Mutational analysis of an antibody Fv designed against RelE

The target was the addiction module toxin RelE from Devosia, possibly a single domain of it.

Target sequence: MPGVQKPLSWLTPSISELVDLPKAVRREFGYKLSLLQHGDEQESPDIKRFGEDDRIAHLTKVVVNGADGNTYRLAATVEFEEGIWVIDVFVKKSSSGISTPQKDIERIVRRLKRLKEFRASPEGQKIIQEMKAEYAEAVRFKETTEMPGSKYRRK

Starting Fv, numbered sequentially along each chain: VH: EVQLVESGAEVVKPGASVKMSCKASGYTLTNTRSHWIKQTPGQGLEWIGAIHTGSGYASYTQKFKVKATLTSDKSSSTAYMQLSSLTSEDSAVYFCARDDDDNWIVIAYWGQGTSVTVSS VL: DIVMTQSPASLTVSLGQRATISCRASKSLGRVLGNSLHWYQQRPGQPPKLLIYLVKRLNSGVPARFNGSGSGTDFTLNIHPVEEEDAATYYCQHQKFRRPTFGSGTKLEIK

In silico complex, binder last:
């Protein structure tokens, strides 16, 4: 639902990986994740797909360029009805060229497998139902109220 | 250093509306959430809702979705909450709060509170 | 909806001793997911102040005598040694997805 905030969950250790990043980088990820949560990812050219490996081609890549010359990246799923799962946050050093380093691709693949196993588990199914309930409440809220118009800042 | 300054205390009659403000200094009002929290004597803290300053999207608890309206003004770095159709149950201290400017996943900054007294 | 229950509702601790405050969530986010559980201190007449975020991380400027721990549904704030300025009400706060929920609060008094 456009304009309705999707729930977001953090696969361990991705939240710790985020909070350990430079201040300006964390702020930019917050903005771009807000765009993703509201279905406004087209507002930023730095929200894209992984193109490097068929196993992760469907994942969303969020990119932030740091003042230190490094590129910071976040891997998320958006394909699931319940919401968004952040699975990986990492730095790509300026010396690595354009593509995602293979070690980071392999880590993302392993974490995606762990997420799928969790989602299939009884515990994961409970979390999915809770995320769906949160989203349904947000949809009902929008249907009963007008939401302010918005412009997302680009950086 | 982030500082949030809220508007002054309000004494109002039942049925009236009140609009309170929360001015931020030390960083821009964009890319974080402005939260509003109710505190009544003898009760805990109750989250009303938040507005994302970058997108303008607001979210509310079910209890407050009709009672409260959140807005913001980027040019003045000020967030607003309007409470409508006031009753004595709305008498409380209302805090504005903001996410950490570099760790947006946690509420880190709080205003001093706006006291609202609904008196017949 | 998640309910955050704190115990005790109040306690009195001697200067220099240990204060232990518990917070229990009615539901868990699971072992595989990150926990968004935070602790706040509210001194009389003041707004809340962030002490600990993500279960155990000390906020900037918070002394090491504050310690957070826990997992699943059960979380603990420890203060050792307790000092006079620690007299306050303490709140845990859980954020599930996009909605923060505060605990019932625990009032700490120093004797």
């Amino acid at each position: 639902m456009p304009g309705v905030q999707k729930p977001l969950s953090w696969l361990t250790p991705s939240i710790s990986e985020l909070v350990d990043l430079p201040k300006a980088v964390r702020r930019e990820f917050g903005y771009k994740l807000s765009l993703l949560q509201h279905g406004d990812e087209q507002e930023s050219p730095d929200i894209k797909r992984f193109g490097e490996d068929d196993r992760i081609a469907h994942l969303t890549k969020v990119v932030v360029n740091g003042a230190d010359g490094n590129t910071y990246r976040l891997a998320a799923t958006v394909e699931f009805e319940e919401g968004i799962w952040v699975i990986d946050v990492f730095v790509k050093k300026s010396s690595s060229g354009i593509s995602t380093p293979q070690k980071d691709i392999e880590r993302i693949v392993r974490r995606l497998k762990r997420l799928k196993e969790f989602r299939a588990s009884p515990e994961g199914q409970k979390i999915i139902q809770e995320m769906k309930a949160e989203y349904a409440e947000a949809v009902r809220f929008k249907e009963t109220t007008e939401m302010p118009g918005s412009k997302y800042r680009r950086k | 250093e982030v500082q949030l300054v809220e508007s002054g205390a309000e004494v109002v009659k039942p049925g009236a509306s009140v609009k309170m403000s929360c001015k931020a200094s030390g960083y821009t009002l964009t890319n974080t959430r402005s939260h509003w929290i109710k505190q009544t004597p003898g009760q805990g803290l109750e989250w009303i809702g938040a507005i994302h300053t970058g997108s303008g999207y607001a979210s509310y608890t079910q209890k407050f979705k009709v009672k409260a309206t959140l807005t913001s003004d980027k040019s003045s770095s000020t967030a607003y909450m309007q409470l409508s159709s006031l009753t004595s149950e709305d008498s409380a201290v209302y805090f504005c709060a903001r996410d950490d400017d570099d760790n947006w996943i946690v509420i880190a900054y709080w205003g001093q509170g706006t006291s609202v007294t609904v008196s017949s | 909806d998640i309910v955050m229950t704190q115990s005790p509702a109040s306690l009195t601790v001697s200067l220099g001793q240990r204060a232990t405050i518990s917070c229990r969530a009615s539901k868990s986010l699971g072992r595989v997911l990150g926990n968004s559980l935070h602790w706040y201190q509210q001194r009389p007449g003041q707004p809340p102040k962030l002490l600990i975020y993500l279960v155990k991380r000390l906020n900037s400027g918070v002394p090491a005598r504050f310690n957070g721990s826990g997992s699943g549904t059960d979380f603990t704030l420890n203060i050792h040694p307790v000092e006079e300025e620690d007299a306050a009400t303490y709140y845990c706060q859980h954020q599930k997805f996009r909605r923060p929920t505060f605990g019932s609060g625990t009032k700490l008094e120093i004797k």

All structures and effects on binding were predicted by computer, and none was measured.

(1) With H to Y at heavy-chain position 52, the Fv was predicted to bind the target more readily. The histidine, in CDR-H2, had made no consistent contact, whereas the tyrosine lay against target Q5 and formed a hydrogen bond with it. Its longer reach probably suited this loop glutamine, although the Fv also moved on the target. This variant became the parent sequence.

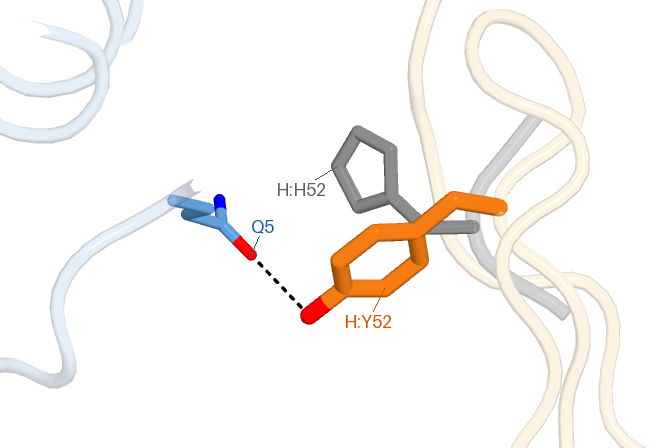
H to Y at heavy-chain position 52 beside target Q5, with the old binder laid onto the new pose, the old side chain gray, the new one orange and target residues blue. The close-ups each come from a single predicted structure, whose polar contacts are dashed; the text goes by what most predictions agree on, which may be fewer bonds.

(2) This variant combined D to Y at heavy-chain position 102, N to Y at heavy-chain 103, G to W at light-chain 34 and R to E at light-chain 57. Predicted affinity worsened greatly, and the Fv could not be placed reliably. In the parent sequence, heavy-chain D102 had formed salt bridges with target K23 and R27, and heavy-chain N103 a hydrogen bond with target R26. Light-chain G34 had bonded through its backbone to target W10 and T12, while light-chain R57 had paired with target D20. Lost charge pairs, crowding by tryptophan and repulsion between glutamate and D20 were all plausible causes. The parent sequence was kept.

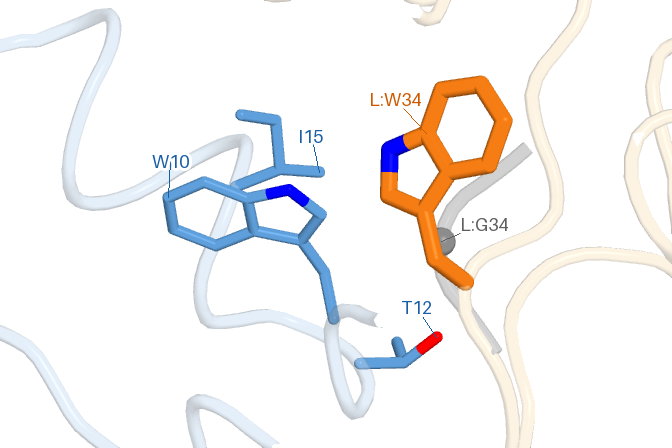
G to W at light-chain position 34, with target W10, T12 and I15.

(3) For the variant with V to F at light-chain position 32, the computed strength of binding shrank. This CDR-L1 residue kept its backbone hydrogen bonds to target T12, and the ring extended its contact from target F118 to L11, R114 and L115. However, the Fv shifted, and the salt bridges of heavy-chain D101 to target R27 and of heavy-chain D102 to target K23 were lost, while heavy-chain D100 gained one to target R26. The rearrangement may have cost more, in this background, than the added packing returned. The mutation was not retained.

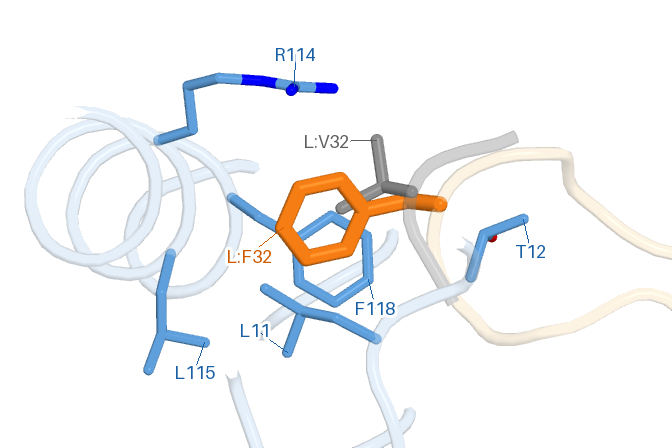
V to F at light-chain position 32, with target L11, T12, R114, L115 and F118.

(4) The variant with N to F at heavy-chain position 31, G to Y at heavy-chain 54, R to N at light-chain 31 and V to F at light-chain 32 showed a large increase in predicted affinity. Both heavy-chain sites had previously only grazed the target. Heavy-chain F31 now rested against target Y31, S34, L35 and H38, and heavy-chain Y54 also met H38. Light-chain N31 preserved a backbone hydrogen bond to target T12, and light-chain F32 made the same contacts as in variant 3. The Fv again moved, and heavy-chain D101 exchanged target R27 for R26. Since light-chain F32 alone had been unfavorable, the gain presumably depended on its companions, perhaps through the new aromatic contacts, but none was tested separately. All four mutations entered the parent sequence.

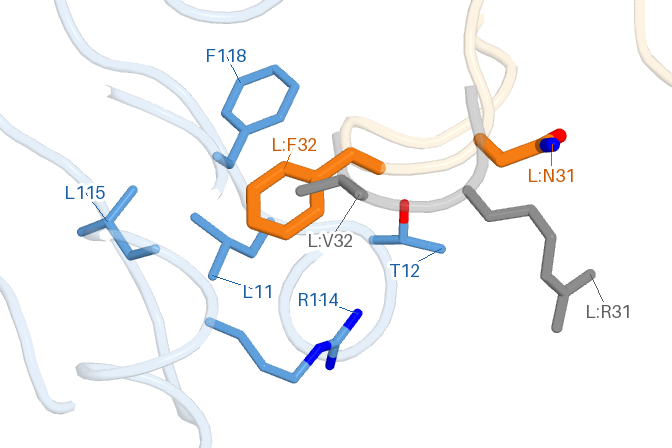
V to F at light-chain position 32 and R to N at light-chain position 31, with target L11, T12, R114, L115 and F118.

(5) For R to L at light-chain position 57, modelled binding was far lower. The CDR-L2 arginine had lain along target V19 and formed a salt bridge with target D20. Leucine maintained neither contact, and as the Fv shifted, heavy-chain Y27, T30 and N103 also lost packing. This single mutation suggested that the site needed a long, positively charged side chain able to serve both the hydrophobic and the acidic neighbor. Arginine was kept.

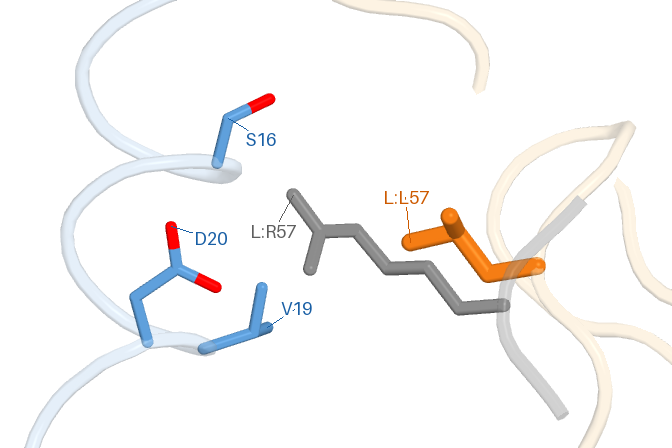
R to L at light-chain position 57, with target S16, V19 and D20.

(6) With D to F at heavy-chain position 102, N to H at heavy-chain 103, Y to N at light-chain 53 and R to S at light-chain 57, the Fv was predicted to bind much less readily. Heavy-chain F102 met target R26 and R27 instead of G30. Heavy-chain N103 had lain against target W10 and L18 and bonded to the backbone of R26, whereas histidine bonded to target S34. Both light-chain mutations reduced contact with target V19, and the serine replaced the salt bridge to target D20 with a hydrogen bond. Given variant 5, losing the arginine probably contributed, though the other changes and an altered pose may also have mattered. The parent sequence was unchanged.

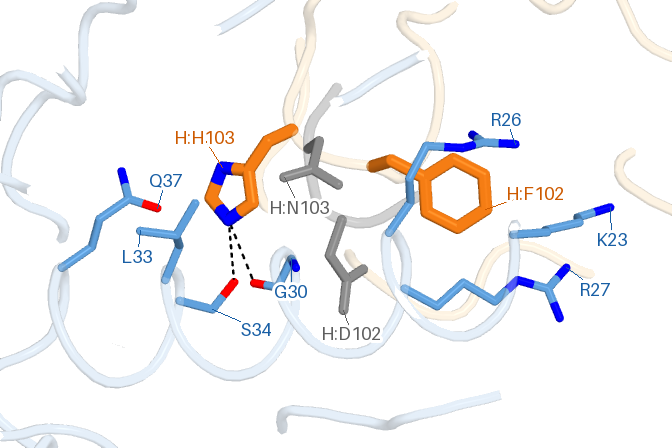
N to H at heavy-chain position 103 and D to F at heavy-chain position 102, with target residues including R26, R27, G30 and S34.

(7) This variant carried A to L at heavy-chain position 58. Its predicted affinity worsened. Leucine made fuller contact with target F141 than alanine had, but the Fv was repositioned. Heavy-chain F31 lost target L35 and H38, and heavy-chain T30 lost target Y31, while heavy-chain Y54 and S55 gained hydrogen bonds. The extra bulk in CDR-H2 may have displaced more useful contacts than it created, and alanine was retained.

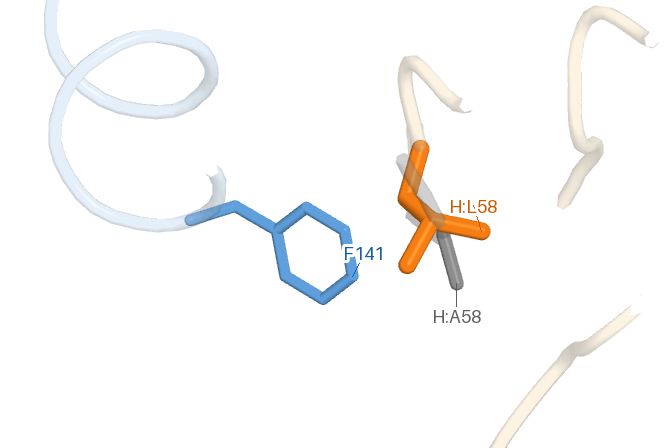
A to L at heavy-chain position 58, with target F141.

(8) For the variant with Y to S at heavy-chain position 27, S to N at heavy-chain 59, N to P at heavy-chain 103 and Y to H at light-chain 53, the computed strength of binding shrank sharply. Heavy-chain S27 lost the packing and hydrogen bond that tyrosine had made with target R27, and light-chain H53 lost target V19. Heavy-chain position 59 gave up only a marginal contact with target E137. The proline touched target W10, L18, R26 and G30 but could not donate a hydrogen bond to the R26 backbone. New salt bridges from CDR-H3 apparently did not offset these losses, whose separate effects were unresolved. The variant was discarded.

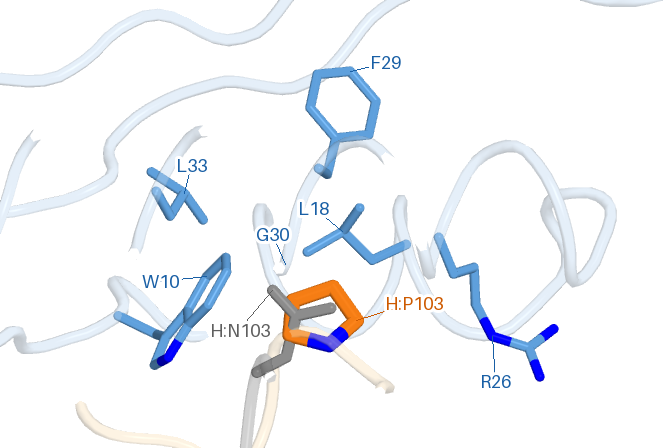
N to P at heavy-chain position 103, with target residues including W10, L18, R26 and G30.

(9) The heavy-chain variant with S to A at position 55, G to N at 56, D to A at 101 and N to S at 103 showed a large decrease in predicted affinity. Positions 55 and 56 remained at the fringe of the interface. Heavy-chain A101 still touched target R27 but could not pair with R26, a role that heavy-chain D102 took over in the altered pose. Heavy-chain S103, perhaps too short, retained none of the asparagine's contacts. The CDR-H3 changes therefore seemed the likelier cause, and the parent sequence was kept.

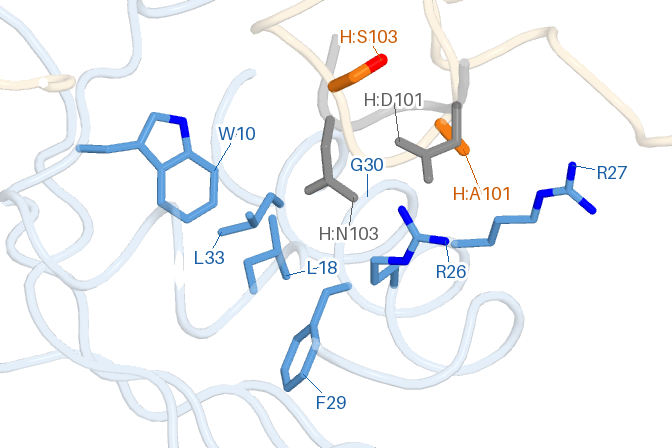
N to S at heavy-chain position 103 and D to A at heavy-chain position 101, with target residues including W10, L18, R26 and R27.

(10) For the heavy-chain mutations Y to L at position 27, T to V at 30, F to Q at 31 and N to Q at 103, modelled binding was far lower. In a changed pose, heavy-chain L27 left target R27, and heavy-chain V30 met target Y152 instead of Y31. Heavy-chain Q31 offered a hydrogen bond to target S34 in place of the ring's broad packing, and heavy-chain Q103 moved to target V19. Removing the CDR-H1 aromatics plausibly loosened the hold on this helix. However, position 103 had also changed, as in unfavorable variants 2, 6, 8 and 9, and its effect was never isolated. None of the mutations was kept.

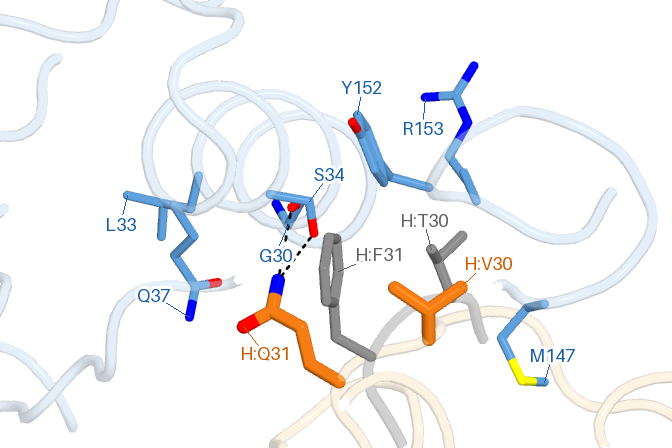
F to Q at heavy-chain position 31 and T to V at heavy-chain position 30, with the old binder laid onto the new pose and target residues including S34 and Y152.

(11) With I to F at heavy-chain position 105 and S to F at light-chain position 36, the Fv was predicted to bind more readily. Heavy-chain F105 kept contact with target I15 and V19 but lost L18. Light-chain S36 had scarcely reached target I15, whereas phenylalanine covered both I15 and W10. The rings probably buried this hydrophobic patch more completely, although neither was tested alone. As the Fv adjusted, heavy-chain F31 moved toward target R27 and G30, and heavy-chain Y52 hydrogen-bonded to target Q5. Both mutations joined the parent sequence.

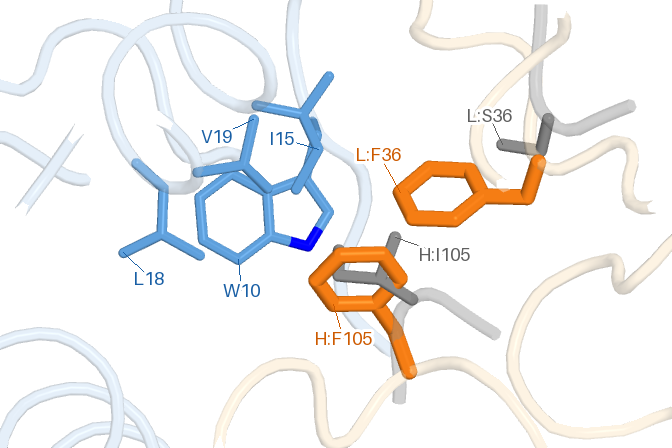
I to F at heavy-chain position 105 and S to F at light-chain position 36, with target W10, I15, L18 and V19.

(12) This variant combined S to D at heavy-chain position 55 with the light-chain mutations L to M at 54, F to H at 97 and R to F at 98. Predicted affinity worsened greatly. The aspartate met target H38 in place of a backbone hydrogen bond to target R154, and the methionine preserved contact with target I15 and V19. In CDR-L3, histidine kept only target M131 from the E130, M131 and E134 surface, and phenylalanine abolished the salt bridge to E134. Weaker engagement of this acidic helix was a likely cause, though light-chain G34 also lost its backbone bond to target W10. The parent sequence was retained.

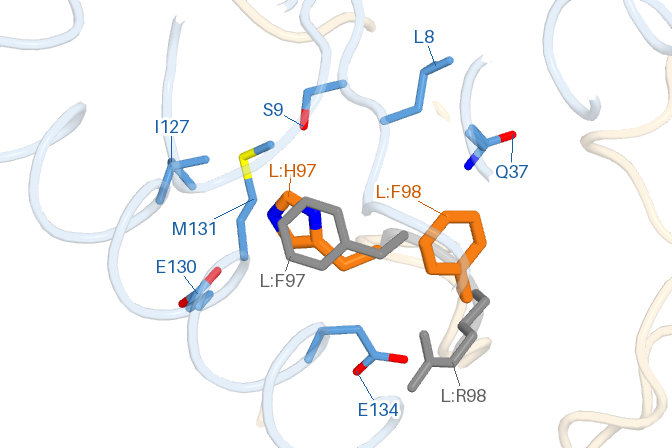
F to H at light-chain position 97 and R to F at light-chain position 98, with target residues including L8, E130, M131 and E134.

(13) For the light-chain variant with L to I at position 33 and G to A at 34, the computed strength of binding persisted at about the same level. Isoleucine kept target W85 and I127 but lost L11 and F118, while alanine added contact with target I15. The backbone hydrogen bonds to target W10 and T12 survived, which may explain why these modest changes were tolerated. They were not carried forward.

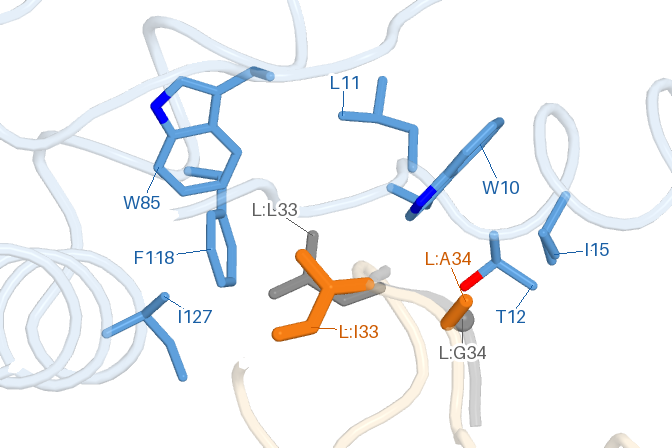
L to I at light-chain position 33 and G to A at light-chain position 34, with target residues including W10, T12, I15, W85 and I127.

(14) With L to N at light-chain position 29, the variant's predicted affinity was essentially maintained. Leucine had made no lasting contact, and asparagine only brushed target E123 and I127, consistent with a peripheral site. The parent sequence kept its leucine.

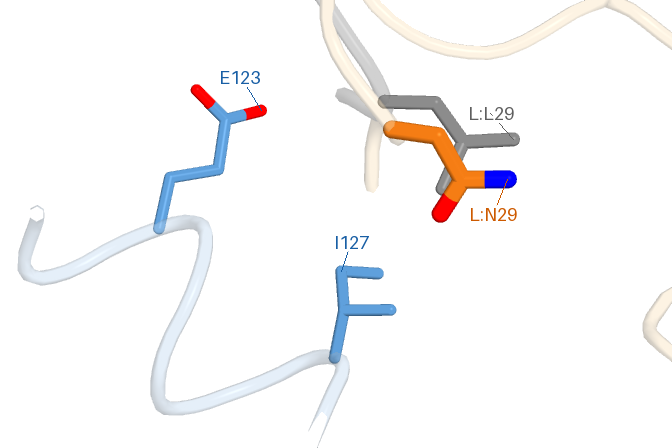
L to N at light-chain position 29, with target E123 and I127.

(15) For F to Y at heavy-chain position 31, modelled binding was roughly steady. Both rings lay against target R27, G30 and Y31, and heavy-chain D102 gained some packing with R27. The added hydroxyl formed no hydrogen bond to the target, suggesting that the ring supplied the useful contact. Phenylalanine was retained.

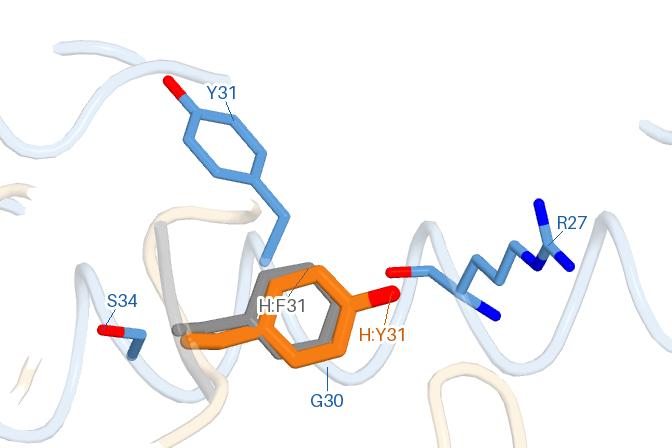
F to Y at heavy-chain position 31, with target R27, G30, Y31 and S34.

Variant 11 was the best design overall, with a confidently modelled interface and far stronger predicted binding than the starting Fv. It carried heavy-chain F31, Y52, Y54 and F105 and light-chain N31, F32 and F36.

Final sequence: VH: EVQLVESGAEVVKPGASVKMSCKASGYTLTFTRSHWIKQTPGQGLEWIGAIYTYSGYASYTQKFKVKATLTSDKSSSTAYMQLSSLTSEDSAVYFCARDDDDNWFVIAYWGQGTSVTVSS VL: DIVMTQSPASLTVSLGQRATISCRASKSLGNFLGNFLHWYQQRPGQPPKLLIYLVKRLNSGVPARFNGSGSGTDFTLNIHPVEEEDAATYYCQHQKFRRPTFGSGTKLEIK

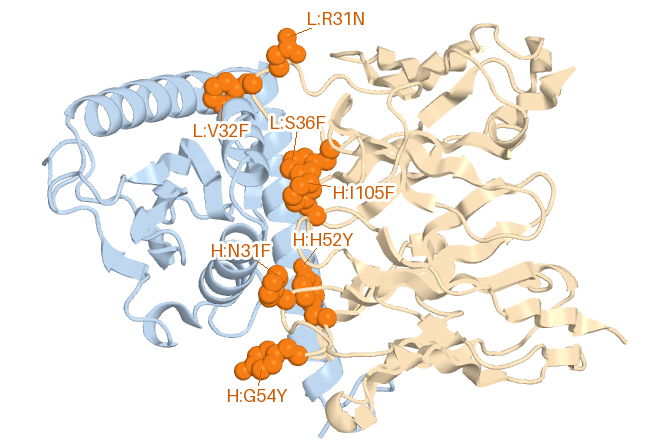
The whole final complex, with the target pale blue, the binder pale orange and side chains that differ from the start shown as orange spheres.

Taken together, the predictions favored large hydrophobic side chains over target W10, I15, L18 and V19, supplied by heavy-chain W104 and F105 and light-chain F36 and L54. Beside them, light-chain residues 31 to 34 held target T12, and G34 also W10, through backbone hydrogen bonds. Glycine or alanine fitted at light-chain 34 and leucine or isoleucine at 33, while phenylalanine at 32 was favored only in combination. The heavy chain was best served by an aromatic ring at position 31, against target R27, G30 and Y31, and by tyrosine at 52, beside target Q5.

The predictions also favored complementary charges around this core. The clearest case was light-chain R57 opposite target D20. Evidence from combined mutations supported basic residues and F97 in CDR-L3 against target E130, M131 and E134, and aspartates with N103 in CDR-H3 against target K23, R26 and R27. The changes to avoid were removal of light-chain R57, leucine at heavy-chain 58 and, less certainly, replacement of heavy-chain N103, a bulky residue at light-chain 34 or loss of the CDR-L3 contacts. Added local packing did not ensure better predicted binding when contacts elsewhere were displaced.